Antibody edits against a bacterial reverse transcriptase-like protein

The target, a bacterial reverse transcriptase-like protein or one domain of it: MPRNFLLYADGGSRGNPGEAAFGAVISESGKLVAELSERIGVATNNVAEYSGLIAGLRAIHQLDPEAQVLARMDSKLIVEQMSGNWKIKNHMQIP

The starting antibody Fv, numbered sequentially along each chain: VH: EVKLEESGGGLVQPGGSMKLSCAASGFTFNSIFMDWVRQSPEKGLEWVAEIIKIDDFGAIHYAESVKGRFTVSRDDSKSSVYLQMNSLRAEDTGIYYCSGPGFKYWGQGTLVTVSA VL: QVVLTQSPGIMSASPGEKVTITCSASSSVNYMYWFQQKPGTSPKLWIYSTSTLASGVPARFRGSGSGTSYSLTISRMEAEDAATYYCQQYNKNLYTFGGGTKLEIK

Predicted complex (target, then binder):
């Protein structure tokens, strides 16, 4: 039975583009599993946020390659591009 | 069931070019992470490259040994990943596999021989 | 990049014998992955997240370790376990594999 993770990812830059970093928080059944953060050099807000999402998904893959993930990102840029609350659901093991 | 099939390998001279393909069959391909891994008797398994795509966002990473010479790409509408190999060297000889997320899915590999 | 050194490179074991294969990392890593490969076939994910057996892997296999020192252990060797085993890690957008350990049945 696949494990289920909740991933919150965020990122930003100074100046867009500018010095950028991301953060990600991973939980399972309401318990914290991991927190990630990393500077990524000069980038846009969008690049920083997706880098956080990718880092989180990879970390979950390392814990369980069959995991199901509900991912959330909050970003003004992403909200304006996507028209609404941003929600990502991805299963890395496609049947 | 999901199957991965590599193709495009063969014999090539040093300095030459070759393009490999990896096709998913029997199921819709929507994996975020896809990787190329090669294998030779001298070095065993060696990771080559990873291509990542979520929505319109993408990222690509290469092993140092192939950076600048190899280019990975993907076409999700064709359920395919590609590896363009340029400036080939003898040490690039090996079986090339594509692999799915978490390295759980592997193709059967395609042989690349770089020899004068 | 993180270099993984497997030991031994080749070994033989009799049925029922305990087998230990080691994987040493040049710097600390969070997790180790193990793959089994038999001649003429593709590698198979065998152990992930250091100690979790992939689906279908016999319970006689065990993964352990932390930091720079990791191992794969078979409590009692069986003929079907003869294969080459590779360790793998991920760090900073790069994967690396160990050189492999060829395990033969006596």
């Amino acid at each position: 039975m696949p494990r289920n993770f909740l991933l919150y990812a965020d990122g930003g830059s100074r100046g867009n583009p500018g010095e950028a970093a991301f953060g990600a928080v991973i939980s399972e059944s309401g318990k914290l599993v991991a927190e990630l953060s990393e500077r990524i050099g000069v980038a846009t807000n969008n690049v920083a946020e997706y880098s956080g999402l990718i880092a989180g998904l990879r970390a979950i893959h390392q814990l369980d390659p069959e995991a199901q993930v509900l991912a959330r990102m909050d970003s003004k840029l992403i909200v304006e591009q996507m028209s609404g609350n941003w929600k990502i659901k991805n299963h890395m093991q496609i049947p | 069931e999901v199957k991965l099939e590599e193709s495009g390998g063969g014999l090539v001279q040093p300095g030459g070019s070759m393009k490999l393909s990896c096709a998913a069959s029997g199921f819709t391909f929507n994996s975020i992470f896809m990787d190329w891994v090669r294998q030779s008797p001298e070095k065993g398994l060696e990771w080559v490259a990873e291509i990542i795509k979520i929505d319109d966002f993408g990222a690509i990473h290469y092993a140092e040994s192939v950076k600048g010479r190899f280019t990975v790409s993907r076409d999700d509408s064709k359920s395919s990943v590609y590896l363009q190999m340029n400036s080939l060297r003898a040490e690039d000889t090996g079986i090339y596999y594509c692999s799915g997320p978490g390295f759980k899915y592997w193709g059967q590999g395609t042989l690349v021989t770089v020899s004068a | 990049q993180v270099v993984l050194t497997q030991s031994p490179g080749i070994m033989s074991a009799s049925p029922g014998e305990k087998v230990t294969i080691t994987c040493s990392a040049s710097s600390s890593v969070n997790y180790m992955y193990w793959f089994q490969q038999k001649p003429g076939t593709s590698p198979k994910l065998w152990i992930y997240s250091t100690s979790t057996l992939a689906s279908g892997v016999p319970a006689r296999f065990r993964g352990s370790g932390s930091g720079t020192s990791y191992s794969l252990t078979i409590s009692r060797m069986e003929a079907e376990d003869a294969a080459t085993y590779y360790c793998q890690q991920y760090n900073k957008n790069l994967y690396t594999f160990g050189g492999g350990t060829k395990l033969e049945i006596k």

All structures and outcomes here were computed, and none was checked by experiment.

Round 1. Upon changing heavy Phe57 to Ile, the complex was predicted to form less readily. In CDR-H2, the ring had rested on target Val47, Tyr50 and Ile54. The variant had no reliable pose, but a smaller, branched side chain may have covered that helical surface poorly. The starting design remained the parent.

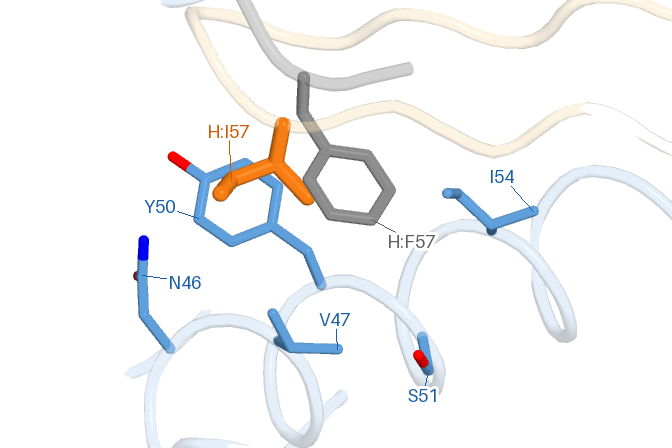
Heavy Phe57 to Ile near target Val47, Tyr50 and Ile54, with the old side chain gray, the new one orange and target residues blue. Each close-up shows one of several predicted models, with close polar atoms joined by dashes; only those that persist from model to model count as bonds in the text.

Round 2. Against the parent, a variant with heavy Phe27 to Tyr, heavy Ile32 to Val and light Tyr95 to Phe roughly tied on predicted affinity. The pose shifted, and in CDR-H1, Tyr27 brushed target Asn85 while Val32 lay against target Trp86. Lacking the hydroxyl, light Phe95 packed on target Arg58 instead of hydrogen-bonding to it. Gains and losses may have cancelled, and the parent stayed.

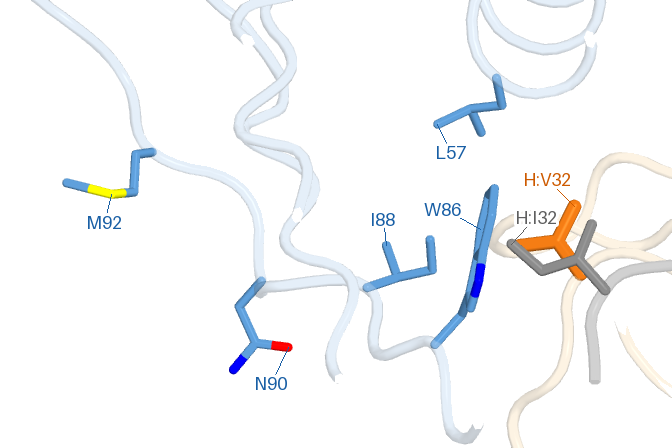
Heavy Ile32 to Val, with target Leu57 and Trp86.

Round 3. Carrying heavy Phe27 to Trp and light Tyr31 to Ile, the binder was expected to attach about as firmly. In a shifted pose, Trp27 only grazed target Ser83 and Gly84. Light 31, in CDR-L1, traded target Leu63 for Gln62, and light Tyr33 gained a hydrogen bond to the backbone of target His61. Neither edit was kept.

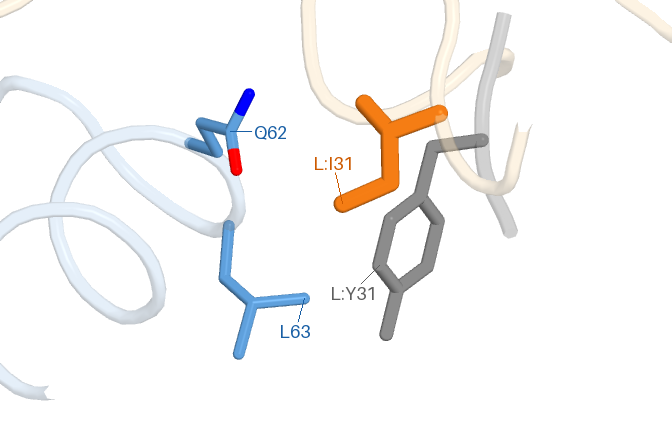
Light Tyr31 to Ile, with target Gln62 and Leu63.

Round 4. Heavy Pro101 to Arg, heavy Gly102 to Ser and light Tyr95 to Trp made what was likely a better binder. In CDR-H3, proline had hardly reached target His61. With the pose shifted, arginine packed on it, formed a salt bridge with target Glu80 and hydrogen-bonded to the target backbone at Pro65, Ala67 and Gln81, as suits a long side chain rich in donors.

Ser102 hydrogen-bonded to and packed on target His61, where glycine had offered only backbone, and Trp95 packed on target Arg58. Heavy Asp55 also gained a salt bridge with target Lys76. The credit could not be divided, and all three edits entered the new parent.

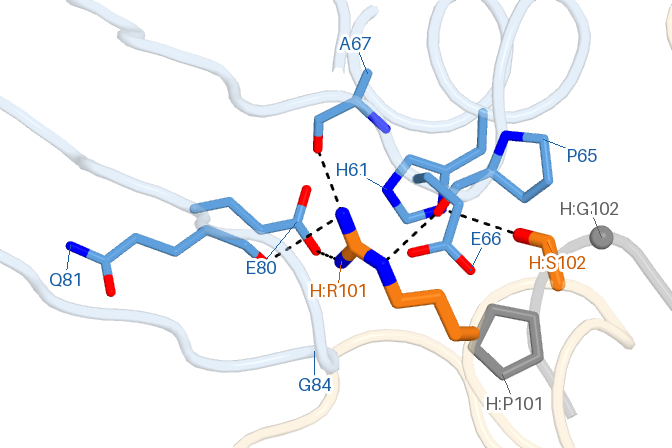
Heavy Pro101 to Arg and Gly102 to Ser, with target His61, Pro65, Ala67, Glu80 and Gln81.

Round 5. With heavy Phe27 to Met, Arg101 to Ser and Ser102 to Gly, the modelled complex formed less readily. The short Ser101 kept only glancing contacts, Gly102 again held target His61 through its backbone, and Met27 moved from target Ser83 to Asn85. Heavy Phe33 also slipped off target Ile54 and His61. Losing the arginine's network was a plausible cause, and the variant was dropped.

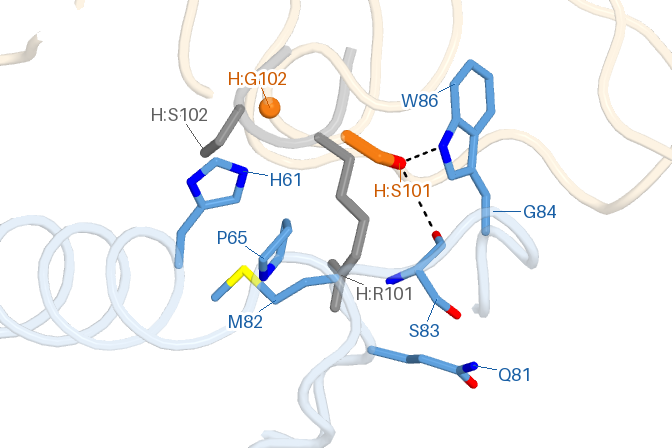
Heavy Arg101 to Ser and Ser102 to Gly, with target His61, Pro65 and Gln81.

Round 6. The heavy Phe33 to Arg variant lost heavily to the parent on predicted affinity. This CDR-H1 ring had covered target Ile54, Leu57, Arg58 and His61. No dependable pose emerged, but a positive charge would probably be unwelcome against nonpolar side chains and next to another arginine. Phe33 stayed.

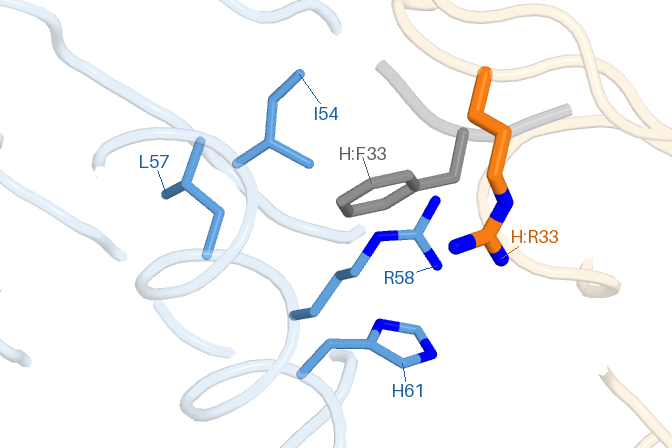
Heavy Phe33 to Arg, with target Ile54, Leu57, Arg58 and His61.

Round 7. Carrying heavy Asn30 to Ser, heavy Ile32 to Gly and light Trp95 to Tyr, the binder was predicted to attach far less firmly. Asn30 and Ile32 had both packed on target Trp86, with Asn30 also hydrogen-bonding to its backbone, while Trp95 had covered target Arg58. Every edit shrank a contacting side chain, but the variant could not be placed with confidence, and no single culprit stood out. It was set aside.

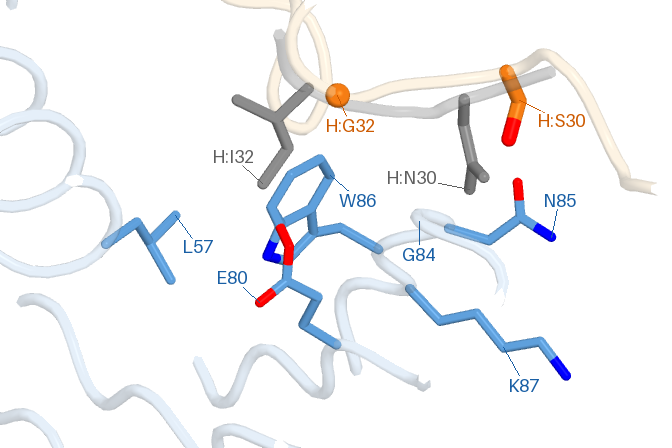
Heavy Asn30 to Ser and Ile32 to Gly, with target Asn85 and Trp86.

Round 8. Heavy Tyr105 to Gln likely gave a poorer binder, and was not kept. The CDR-H3 tyrosine had merely skimmed target Ser83, and glutamine made no lasting contact. Yet packing was lost elsewhere: heavy Arg101 on target His61, heavy Ile54 on target Trp86, and heavy Asp55 on target Tyr50. Perhaps the ring had helped position the loops.

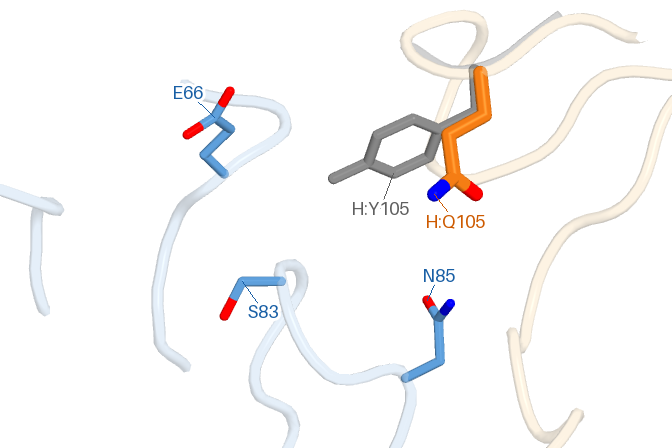
Heavy Tyr105 to Gln, with target Glu66, Ser83 and Asn85.

Round 9. Upon changing heavy Phe27 to Leu and light Ser49 to Tyr, the complex was expected to form far less readily. Phe27 had packed on target Ser83, and Ser49, in CDR-L2, on target Leu63. The new pose was uncertain. A tyrosine may have been too large for the serine's space, though the leucine could not be cleared of blame. The parent stood.

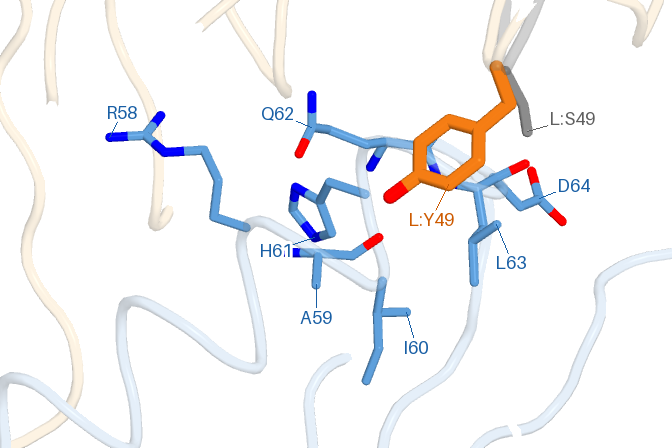
Light Ser49 to Tyr, with the variant laid onto the parent's pose near target Gln62, Leu63 and Asp64.

Round 10. Against the parent, the variant with heavy Ile32 to Phe and Arg101 to Pro lost on computed affinity. Phe32 left target Trp86 for Leu57 and Glu80. Proline, with neither charge nor a hydrogen-bond donor, kept none of the arginine's contacts. As in round 5, this pointed to Arg101 without isolating it. Both edits were discarded.

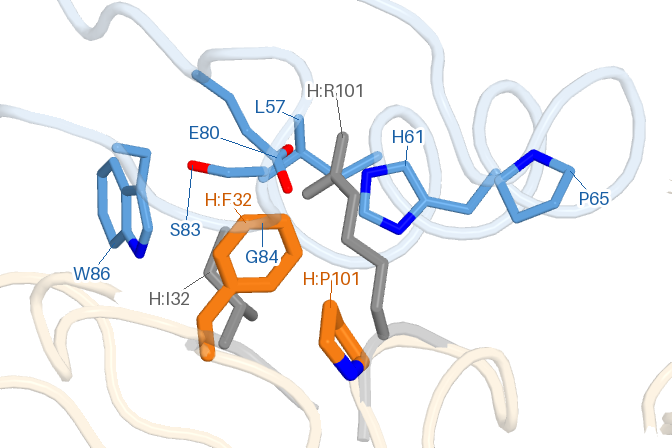
Heavy Arg101 to Pro and Ile32 to Phe, with target Leu57, His61, Pro65, Glu80 and Trp86.

Round 11. With heavy Lys104 to Asn and light Trp95 to Tyr, the modelled binder attached far less firmly. In CDR-H3, a salt bridge and packing with target Glu66 gave way to a neutral hydrogen bond. Tyr95 hydrogen-bonded to target Arg58 rather than packing on it, and heavy Arg101 lost its packing on target His61. Either edit could have been responsible, and neither was retained.

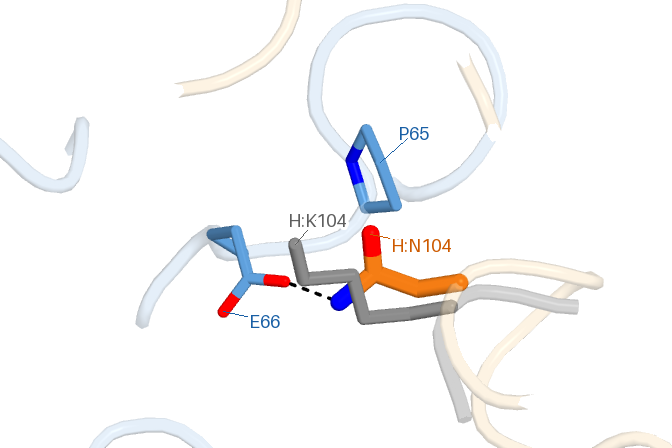
Heavy Lys104 to Asn, with target Pro65 and Glu66.

Round 12. Heavy Ser31 to Gly produced a likely better binder, which became the parent. This CDR-H1 residue went from grazing target Gly84 to grazing Leu57 and Glu80. The pose shifted, heavy Ile32 and Ile54 came off target Trp86, and heavy Phe33 came off target His61. The contacts did not explain the gain, though glycine's flexibility may have let the loop settle more comfortably.

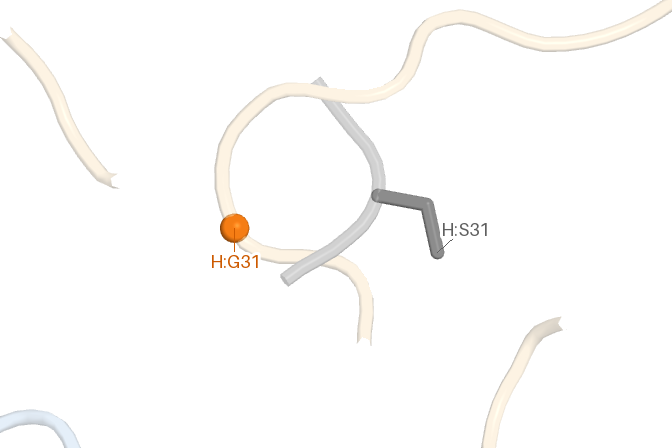
Heavy Ser31 to Gly, with the old binder laid onto the new pose and no target residue near enough to draw.

Round 13. Upon changing heavy Ile54 to Thr, heavy Phe57 to Leu and light Tyr90 to Phe, the complex was predicted to form far less readily. The heavy pair had together covered target Val47, Tyr50, Leu53 and Ile54, while Tyr90, in CDR-L3, had lain on target Arg58 and Gln62. No trustworthy pose was found. Reduced nonpolar cover from CDR-H2 was one possible reason, and the edits were dropped.

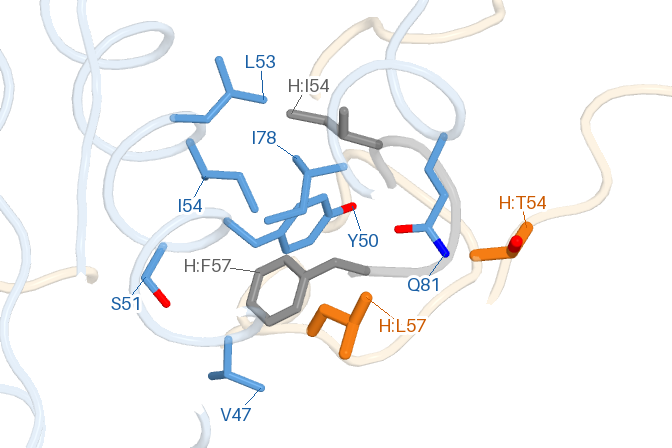
Heavy Phe57 to Leu and Ile54 to Thr, with target Val47, Tyr50, Leu53 and Ile54.

Round 14. A variant with heavy Ile32 to Val, Phe57 to Asp and Ser102 to Asp fell far behind the parent on predicted affinity. Ile32 had by then packed on target Glu80, Phe57 on the patch around target Tyr50, and Ser102 had hydrogen-bonded to target His61. The variant's placement was unresolved, but burying carboxylates, especially on a nonpolar patch, would probably be costly. The parent was unchanged.

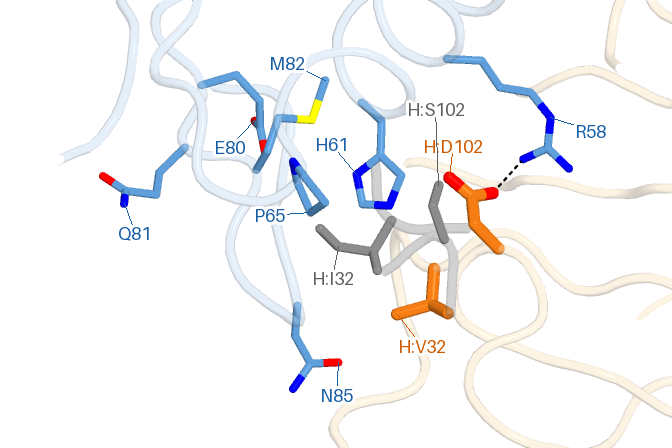
Heavy Ser102 to Asp and Ile32 to Val, with target His61, Pro65 and Glu80.

Round 15. Carrying heavy Lys104 to Leu and light Ala54 to Lys, the binder was expected to attach more firmly. Leu104 gave up the salt bridge with target Glu66 but still packed against it. In CDR-L2, where alanine had made no steady contact, light Lys54 took over that salt bridge. The glutamate thus had a nonpolar neighbor on one chain and a countercharge on the other. Both edits went into the new parent.

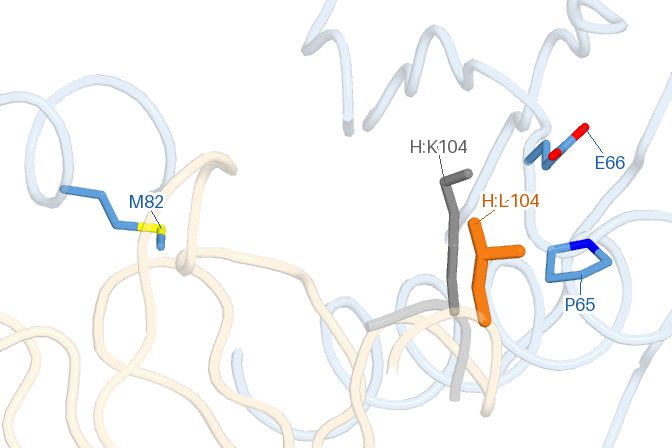
Heavy Lys104 to Leu, with target Pro65, Glu66 and Met82.

Round 16. Light Tyr48 to Phe left a binder likely on par with the parent. Either ring at this framework position packed on target Leu63, Asp64 and Pro65, and light Lys54 added packing on target Glu66. The ring, rather than its hydroxyl, seemed to do the work. Tyr48 remained.

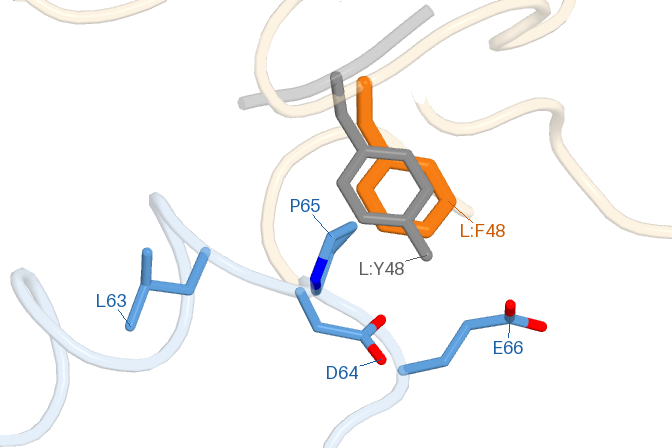
Light Tyr48 to Phe, with target Leu63, Asp64 and Pro65.

Round 17. With heavy Thr28 to Met, heavy Phe33 to Tyr and light Tyr31 to Ser, the modelled complex formed far less readily. Met28 newly engaged target Asn85. Tyr33 stayed on target Leu57 and Arg58, but swapped packing on target Ile54 for a hydrogen bond to its backbone. Light Ser31 lost the tyrosine's hold on target Gln62 and Leu63. Despite fresh contacts elsewhere, the lost packing may have mattered more, and the variant was dropped.

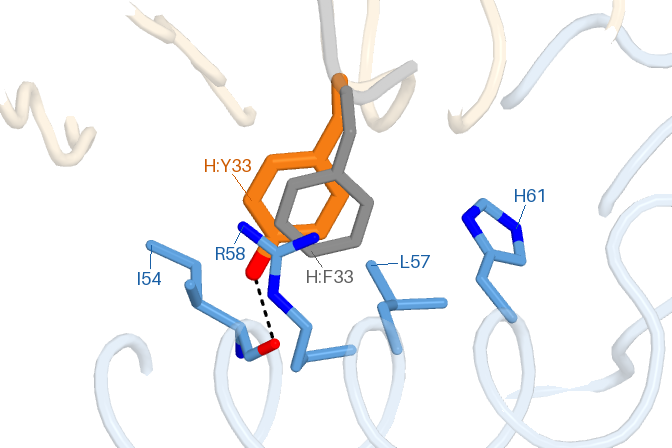
Heavy Phe33 to Tyr, with target Ile54, Leu57, Arg58 and His61.

Round 18. Against the parent, the reversal of heavy Leu104 to Lys lost on predicted affinity. Lys104 regained its salt bridge with target Glu66, but light Lys54 lost its own. The lysines apparently competed for the same carboxylate. With light Lys54 present, leucine was the favored choice, and it stayed.

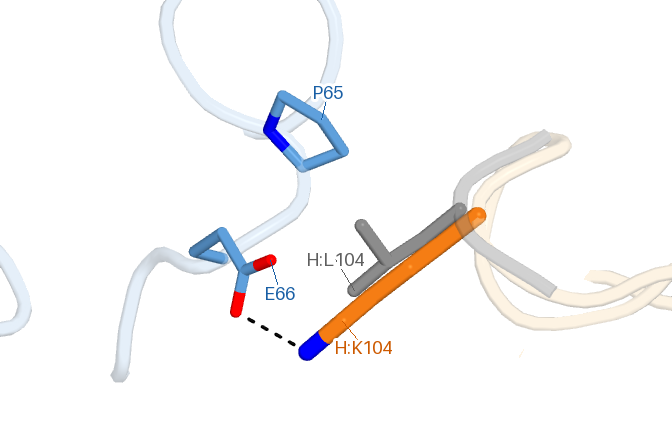
Heavy Leu104 to Lys, with target Pro65 and Glu66.

The best design was the one from round 15, predicted to bind far better than the start and modelled with a confident interface. It carried heavy Ser31 to Gly, Pro101 to Arg, Gly102 to Ser and Lys104 to Leu, with light Ala54 to Lys and Tyr95 to Trp.

Its sequence: VH: EVKLEESGGGLVQPGGSMKLSCAASGFTFNGIFMDWVRQSPEKGLEWVAEIIKIDDFGAIHYAESVKGRFTVSRDDSKSSVYLQMNSLRAEDTGIYYCSGRSFLYWGQGTLVTVSA VL: QVVLTQSPGIMSASPGEKVTITCSASSSVNYMYWFQQKPGTSPKLWIYSTSTLKSGVPARFRGSGSGTSYSLTISRMEAEDAATYYCQQYNKNLWTFGGGTKLEIK

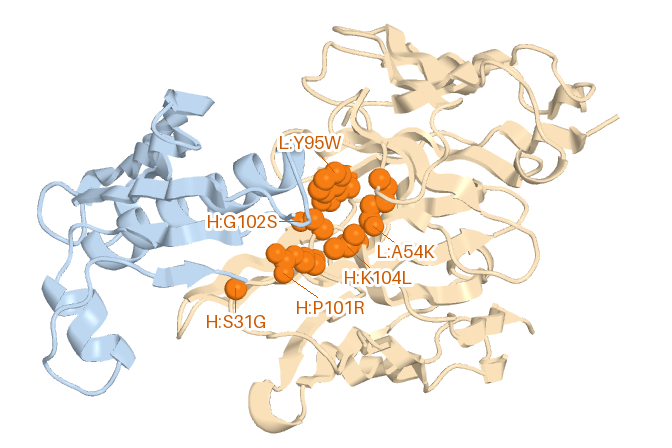
The whole final complex, with the target pale blue, the binder pale orange and side chains that differ from the start as orange spheres.

On the target's helical face, from Val47 to Arg58, the predictions favored nonpolar cover from phenylalanines at heavy 33 and 57, with isoleucines at heavy 52 and 54. Heavy Asp55 hydrogen-bonded to target Tyr50, while target Arg58 was met by a salt bridge from heavy Glu50 and the rings of light Tyr90 and Trp95.

Further along, they favored serine at heavy 102 for target His61, and arginine at heavy 101, which in the final model hydrogen-bonded to the backbone of target Pro65, Glu66, Ala67 and Pro95. Those choices were only tested alongside other edits. The target stretch from Gln62 to Pro65 was covered by rings at light 31, 33 and 48 and a small serine at light 49. Target Glu66 did best with lysine at light 54 beside leucine at heavy 104. Away from the main contacts, glycine was preferred at heavy 31 and tyrosine at heavy 105.

The predictions argued against arginine at heavy 33, giving up the ring at heavy 57, and crowding target Glu66 with a second lysine. More tentatively, since the edits came in groups, they disfavored a short residue at heavy 101, bulk at light 49 and a return to tyrosine at light 95.